Scientist: The target is a tetratricopeptide repeat protein from Clostridium sporogenes.

Target sequence: MHIKRTYIYIELLEKIIKIDESDEYLYEEIINGYILLKEFKKAIEYCNRYFEKFKKSEKPYLLIMKIYFINKNRTKFNKVLEKLKESNIILNKDSLNLIKFWLEGEI

Starting minibinder: PRSFAERLASAGDYPPLQRLLRALERGEPVDGFSDDEIDEPLEELRGVFATVIRESRDPAVIDEFKALVRKIARL

Predicted structure:
């Protein structure tokens, strides 16, 4: 992983998102970039913005759960999973398998 | 007609950036580029992006920037 190149990539995406706030792909790429850099506070901040813009999307829930899985925080992971269940969003097969994978892993 | 990446690189008048952007736009491998031949043009691109985005509100230009940035992600 090229840390410097990853920061430049995120910076370019951040410049674009300021003028195109509705492109869901930009949120995903910025968040995954910050996760890769282990900048979890910034990743969570963008997850909150993503959730505010796309309230029917399961993706911000999965990204927050990924962060808490990496940080071995079972309590917050389960709280986010409960919120996802309460949202009544229908999850696709890949999303369900990812959650199962995390739950079977050691937190 | 010239590609967007070629127009962008020519506006900066910086041959290393022109070479990198042409390779990225054409999908050519960058295995022959040294780290400096990638990193120095990328640093310059940050400034060029800021200038163009500040001055442009054309959705087509924004879409071309998104396409270019996706190719940079593969570096």

All structures here are models, and the effects on binding are estimates that no experiment has tested.

What does Ile38Val + Arg46Met do in the binder's third helix?

Colleague: It gives a predicted loss, so the start remains the running best. Val38 lies against target Arg5 as isoleucine did. Met46 keeps touching target Ile8 and Glu11 and reaches Leu12, but gives up arginine's salt bridge to Glu11. Binder Ala50 also loses target Lys15. Either substitution could be responsible.

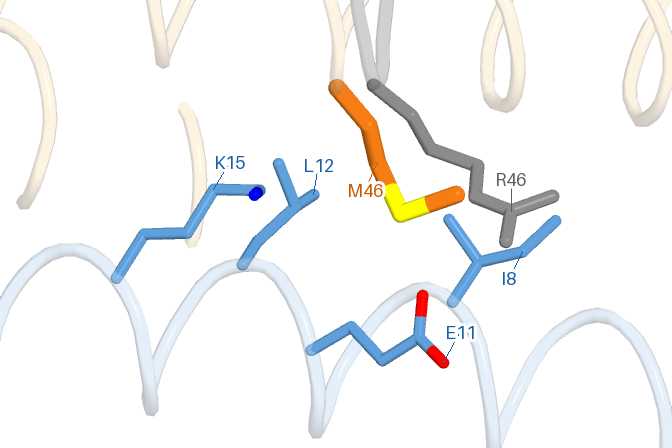
Arg46Met near target Ile8, Glu11, Leu12 and Lys15, with the old side chain gray, the new one orange and target residues blue. In every panel, a dashed line is a polar contact in that particular model; the discussion ignores those that don't recur across predictions.

Scientist: What about Glu43Tyr + Phe49Ile + Lys66Asn?

Colleague: That is computed to be strongly unfavorable, with no reliable binding arrangement. Glu43 formed a salt bridge with target Lys4, Phe49 rested on target Leu12, and Lys66, in the binder's fourth helix, paired with target Asp20 and Asp23. Removing both charges while shrinking a hydrophobic contact may be too much at once.

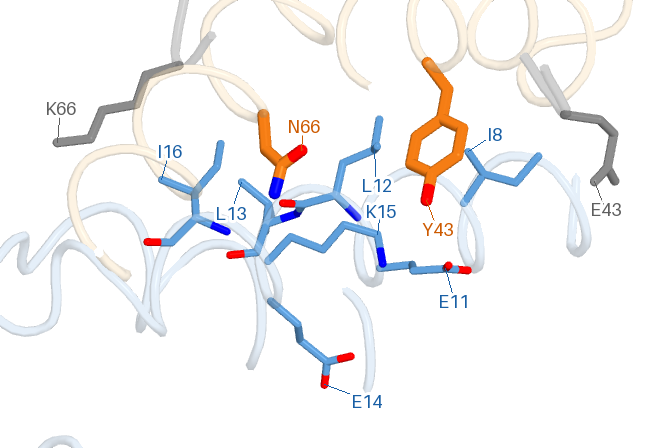
Lys66Asn and Glu43Tyr, overlaid on the earlier pose, with target residues including Ile8, Leu12 and Ile16.

Scientist: And Leu42Ile + Ile62Glu + Ala73Phe?

Colleague: A large predicted loss, and the binder's placement becomes uncertain. Leu42 touched target Arg5 and Ile8, Ile62 met target Ile19, and Ala73 sat against target Tyr9. Glutamate may suit that isoleucine poorly, and phenylalanine may crowd the tyrosine, but their effects can't be separated.

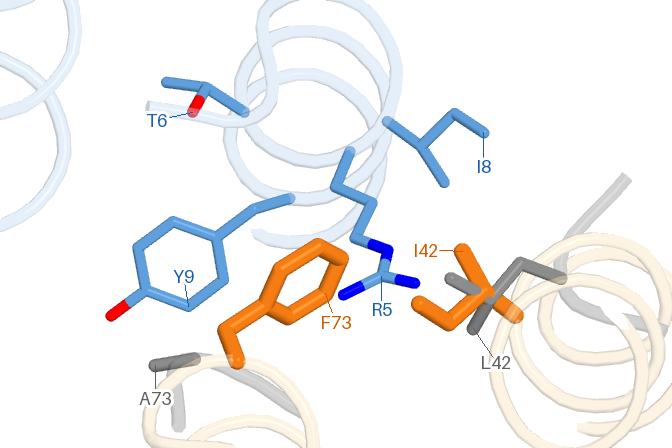
Ala73Phe and Leu42Ile beside target Arg5, Ile8 and Tyr9.

Scientist: How does Pro41Ala + Arg46Leu + Pro59Gln fare?

Colleague: It is predicted to stabilize the complex and becomes the running best, carrying all three forward. Leu46 gives up the salt bridge but lies along target Ile8, Glu11, Leu12 and Lys15, while binder Val69 gains target Ile16. Position 41 makes no lasting contact either way, and Gln59 only grazes target Asp20. Replacing prolines may steady the helices, so leucine can't take sole credit, especially as the design with hydrophobic Met46 lost ground.

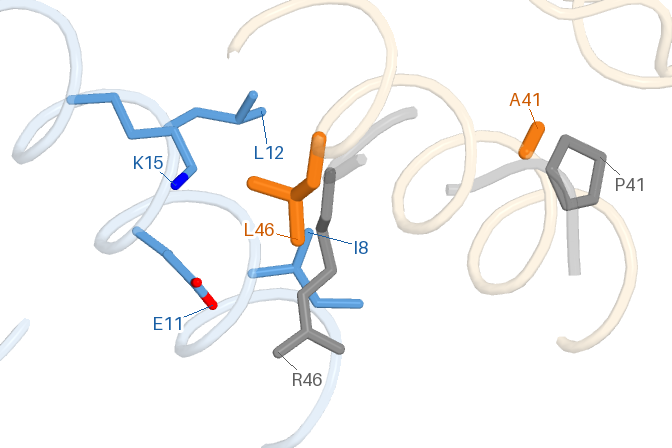
Arg46Leu and Pro41Ala, with target Ile8, Glu11, Leu12 and Lys15.

Scientist: What happens with Asp35Tyr + Ile38Gln + Lys66Ser?

Colleague: The predicted loss is large, and no dependable pose emerges. Asp35 and Ile38 held target Arg5 through charge and packing, respectively. Lys66 lay across target Ile16 and paired with Asp20 and Asp23, which short, neutral serine could hardly reproduce. Both ends of the interface probably suffer.

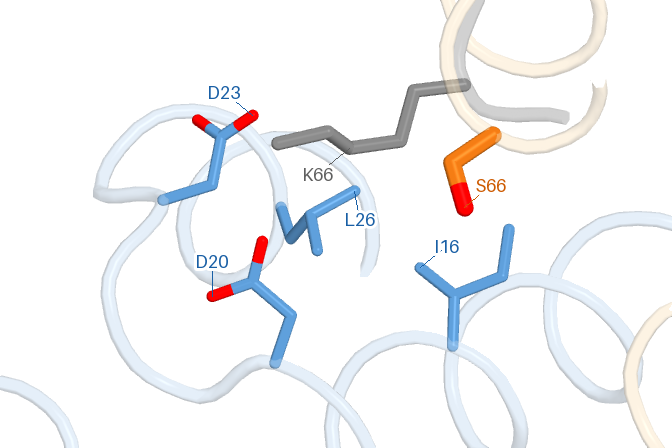
Lys66Ser near target Ile16, Asp20, Asp23 and Leu26.

Scientist: What about Phe49Asp alone?

Colleague: It is predicted to be strongly deleterious, leaving the binding geometry unresolved. The ring covered target Leu12, Lys15 and Ile16. Although aspartate could in principle pair with that lysine, it removes a broad hydrophobic surface and puts a charge beside nonpolar side chains, which likely explains the result.

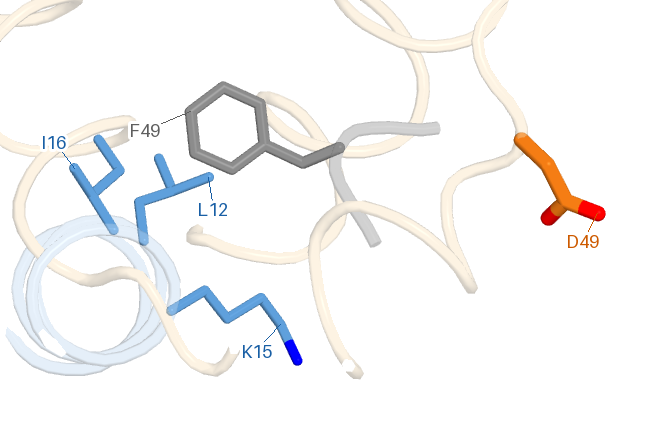
Phe49Asp, overlaid on the earlier pose, with target Leu12, Lys15 and Ile16.

Scientist: And Ala50Glu, next door?

Colleague: That is predicted to be neutral and isn't kept. Alanine's contact with target Lys15 becomes a salt bridge, while binder Phe49 loses target Leu12. These may cancel, or the ion pair may be worth little in competition with water.

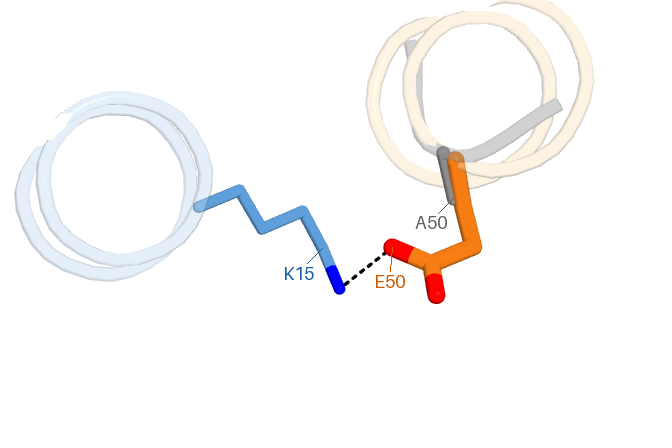
Ala50Glu beside target Lys15.

Scientist: What does Asp35Phe + Ile62Val do?

Colleague: The pair is computed to be unfavorable. Phe35 touches target His2 in place of aspartate's salt bridge to Arg5. Val62 still meets target Ile19, with a smaller side chain. The missing charge pair is a plausible cause, though thinner packing could contribute.

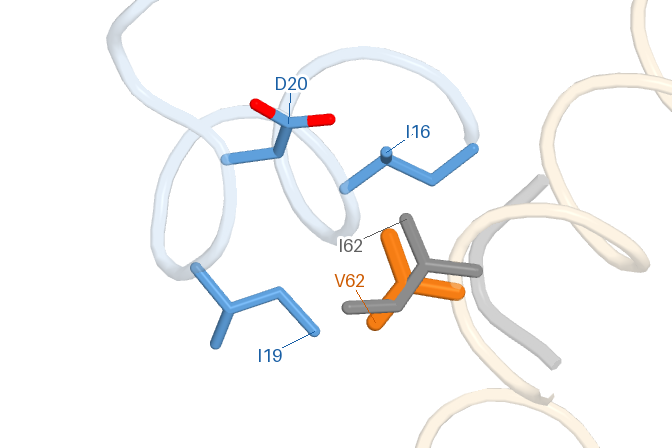
Ile62Val near target Ile16, Ile19 and Asp20.

Scientist: How about Ile38Thr + Leu46Ile?

Colleague: Predicted binding is essentially unchanged, so the running best stands. Thr38 preserves the contact with target Arg5. Ile46 retains target Ile8, Glu11 and Leu12 but no longer reaches Lys15. Both positions seem to allow some variation.

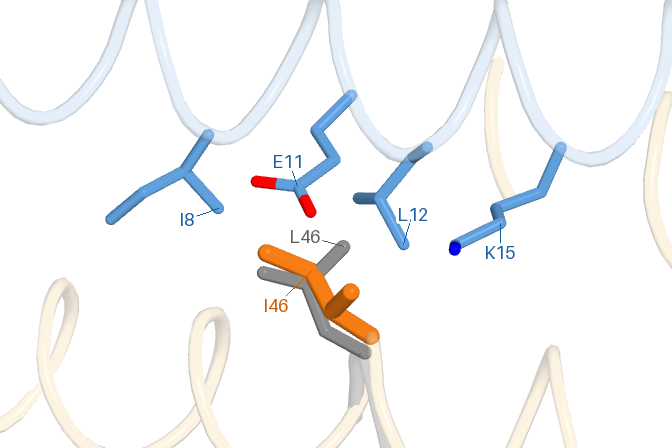
Leu46Ile with target Ile8, Glu11, Leu12 and Lys15.

Scientist: What comes of Phe49Asp + Ile62Met + Val69Trp?

Colleague: A large predicted loss, without a trustworthy model of the complex. Phe49Asp was that damaging alone, so we learn little about its companions. Ile62 touched target Ile19, and Val69 nestled among target Tyr9, Leu12, Leu13 and Ile16, where tryptophan might struggle to fit.

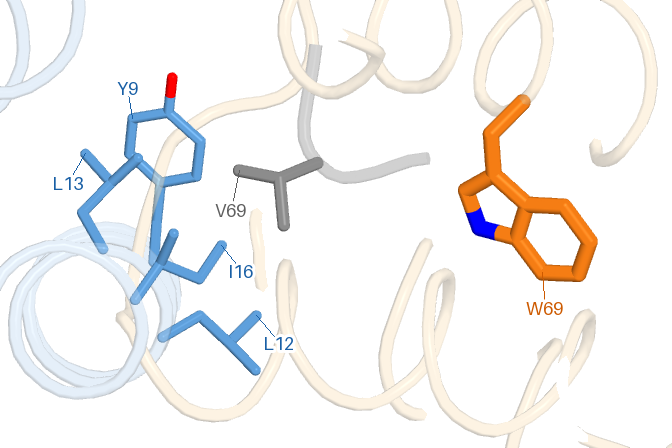
Val69Trp, overlaid on the earlier pose, with target Tyr9, Leu12, Leu13 and Ile16.

Scientist: And Phe49Met + Phe65His + Val69Pro?

Colleague: This design is predicted to destabilize the complex severely, and its pose is uncertain. Phe49 and Val69 both covered target Leu12 and Ile16, while Phe65 just brushed Ile16. Two large nonpolar rings go, and proline could disrupt the fourth helix because it lacks a backbone hydrogen-bond donor.

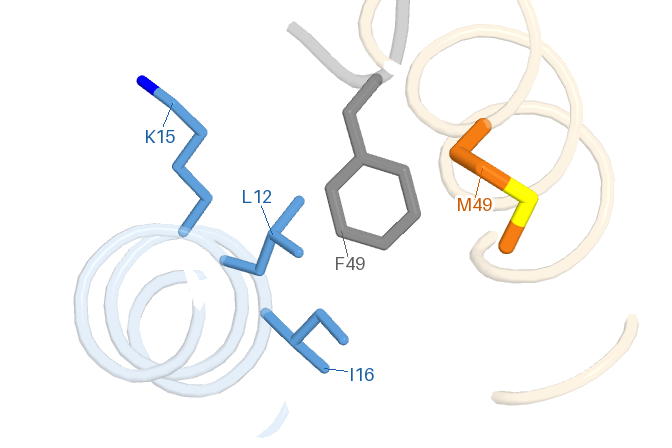
Phe49Met, overlaid on the earlier pose, with target Leu12, Lys15 and Ile16.

Scientist: What does Leu42Phe do?

Colleague: It brings a large predicted gain and becomes the running best. The ring keeps leucine's contacts with target Arg5 and Ile8 and extends to Tyr9 and Leu12. Elsewhere, binder Phe49 trades target Leu12 for Ile19, Ile62 reaches target Asp20, and Gln59 hydrogen-bonds to that aspartate. Binder Leu46 loses target Ile8, and Ile53 loosens from target Ile19. The benefit may come from the whole binder settling differently as much as from the ring.

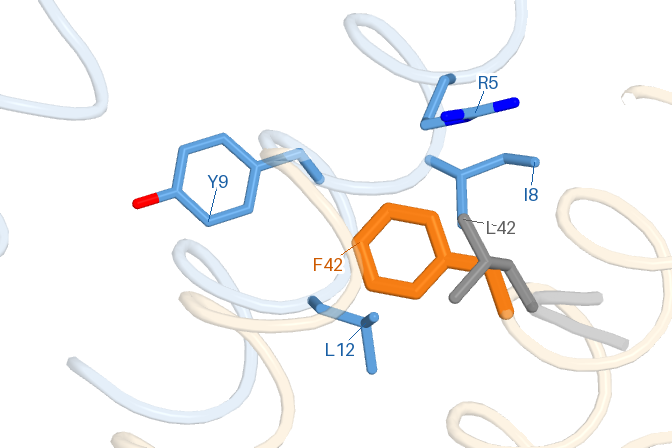
Leu42Phe among target Arg5, Ile8, Tyr9 and Leu12.

Scientist: What about Leu46Glu + Ile62Ala + Lys66Ile?

Colleague: Together they are computed to be highly unfavorable, with no well-defined placement. Leu46 lay against target Glu11, Leu12 and Lys15, so glutamate could face repulsion from Glu11. Alanine would offer less to target Ile19 than Ile62 did, and isoleucine cannot replace Lys66's salt bridges to target Asp20 and Asp23.

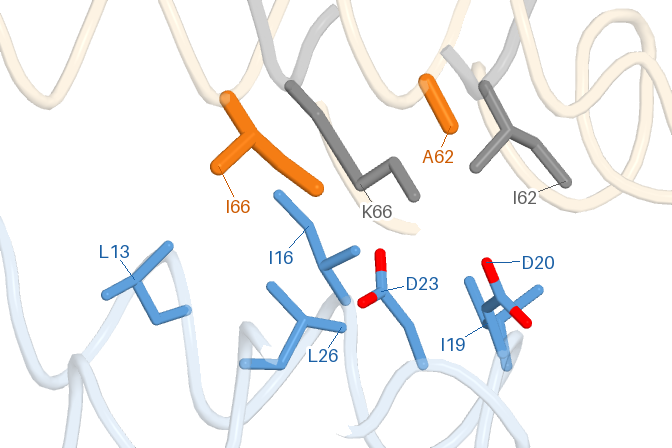
Lys66Ile and Ile62Ala near target Ile16, Ile19, Asp20, Asp23 and Leu26.

Scientist: And Phe42Thr + Leu45Asp + Ile53Glu?

Colleague: The design is predicted to be strongly deleterious, and no convincing pose is found. Phe42 and Leu45 both covered target Leu12, with the ring also spanning Arg5, Ile8 and Tyr9. Ile53 only skimmed target Ile19. Polar and acidic replacements probably leave this hydrophobic stretch without a suitable partner.

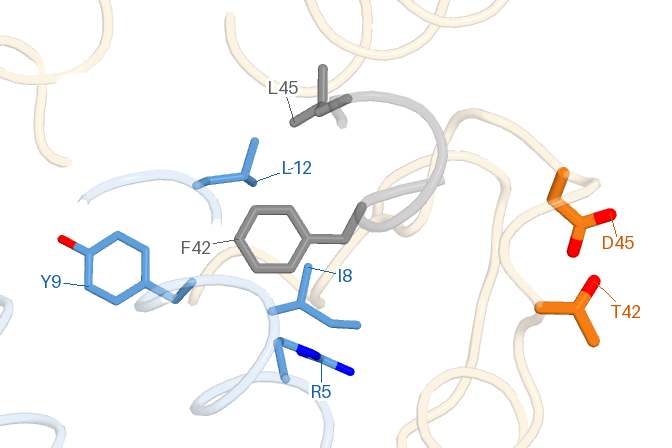
Phe42Thr and Leu45Asp, overlaid on the earlier pose, with target Arg5, Ile8, Tyr9 and Leu12.

Scientist: How does Phe42Leu + Ile53Val fare?

Colleague: It gives a predicted gain, and both substitutions enter the running best. The restored leucine keeps target Ile8, Tyr9 and Leu12 but loses Arg5, against which binder Asp39 now packs. So the ring isn't needed to reach Tyr9 and Leu12. Only Val53 distinguishes this design from the running best before Leu42Phe, which points to valine as helpful. Yet it hardly touches target Ile19, like the isoleucine it replaces, so its contacts don't explain why.

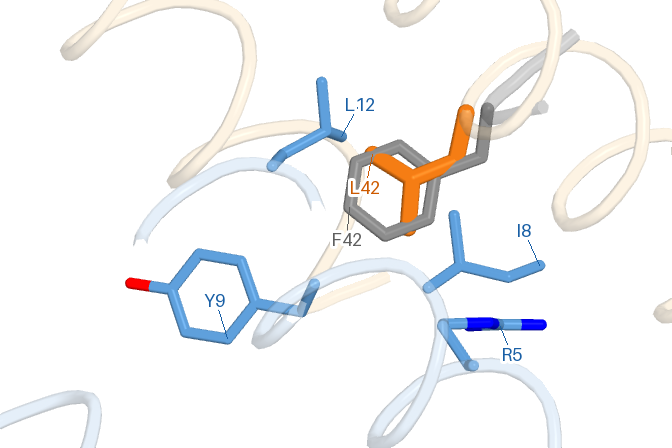
Phe42Leu among target Arg5, Ile8, Tyr9 and Leu12.

Scientist: What happens with Val69Tyr + Arg70Leu?

Colleague: There is a large predicted loss, and the binder can't be placed reliably. Val69 fitted against target Tyr9 and Leu12, and Arg70 lay along target Tyr25. Tyrosine may be too bulky for valine's spot, although losing arginine could also matter.

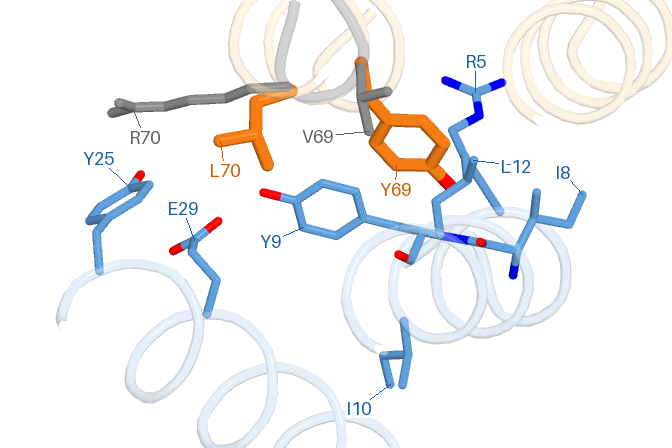
Val69Tyr and Arg70Leu, overlaid on the earlier pose, with target residues including Tyr9, Leu12, Tyr25 and Glu29.

Scientist: And Leu45Met + Phe49Leu?

Colleague: That is predicted to destabilize the complex, so neither is kept. Met45 still touches target Leu12. Leu49 holds target Lys15 and Ile16 but falls short of Ile19, which binder Val53 now contacts. The ring's reach may be hard to replace, though methionine's flexibility could also carry a cost.

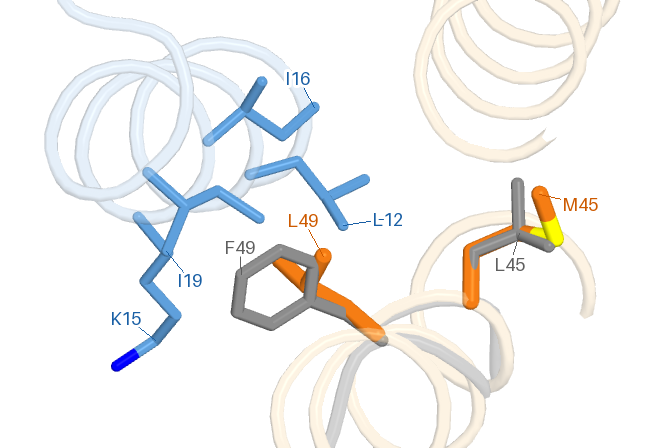
Phe49Leu and Leu45Met near target Leu12, Lys15, Ile16 and Ile19.

Scientist: Which design is best overall?

Colleague: The one carrying Pro41Ala + Arg46Leu + Ile53Val + Pro59Gln, with the original leucine at 42. It has a large predicted gain over the start and a confidently modeled interface.

Its sequence: PRSFAERLASAGDYPPLQRLLRALERGEPVDGFSDDEIDEALEELLGVFATVVRESRDQAVIDEFKALVRKIARL

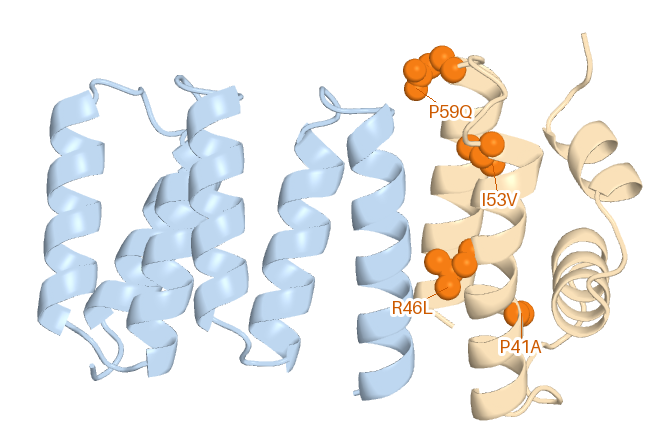
The final complex, with the target pale blue, the binder pale orange and side chains that differ from the start as orange spheres.

Scientist: So what does this target want from a binder?

Colleague: The predictions favor hydrophobic side chains along target Ile8, Tyr9, Leu12, Ile16 and Ile19. The binder's third helix supplies leucine or phenylalanine at 42, Leu45, leucine or isoleucine at 46, and Phe49, with valine favored at 53. The fourth adds Ile62, Phe65 and the compact Val69 and Ala73.

Complementary charges flank that strip: binder Asp35 and Asp39 pair with target Arg5, Lys66 with target Asp20 and Asp23, and Arg74 with target Glu29, while Arg70 rests on target Tyr25. An added salt bridge from position 50 brings no predicted benefit.

The clearest thing to avoid is aspartate at 49. The predictions also argue against other acidic residues on the hydrophobic face, bulk or proline at 69, and removing the charges at 35 or 66, though those lessons come from combined substitutions and are less certain.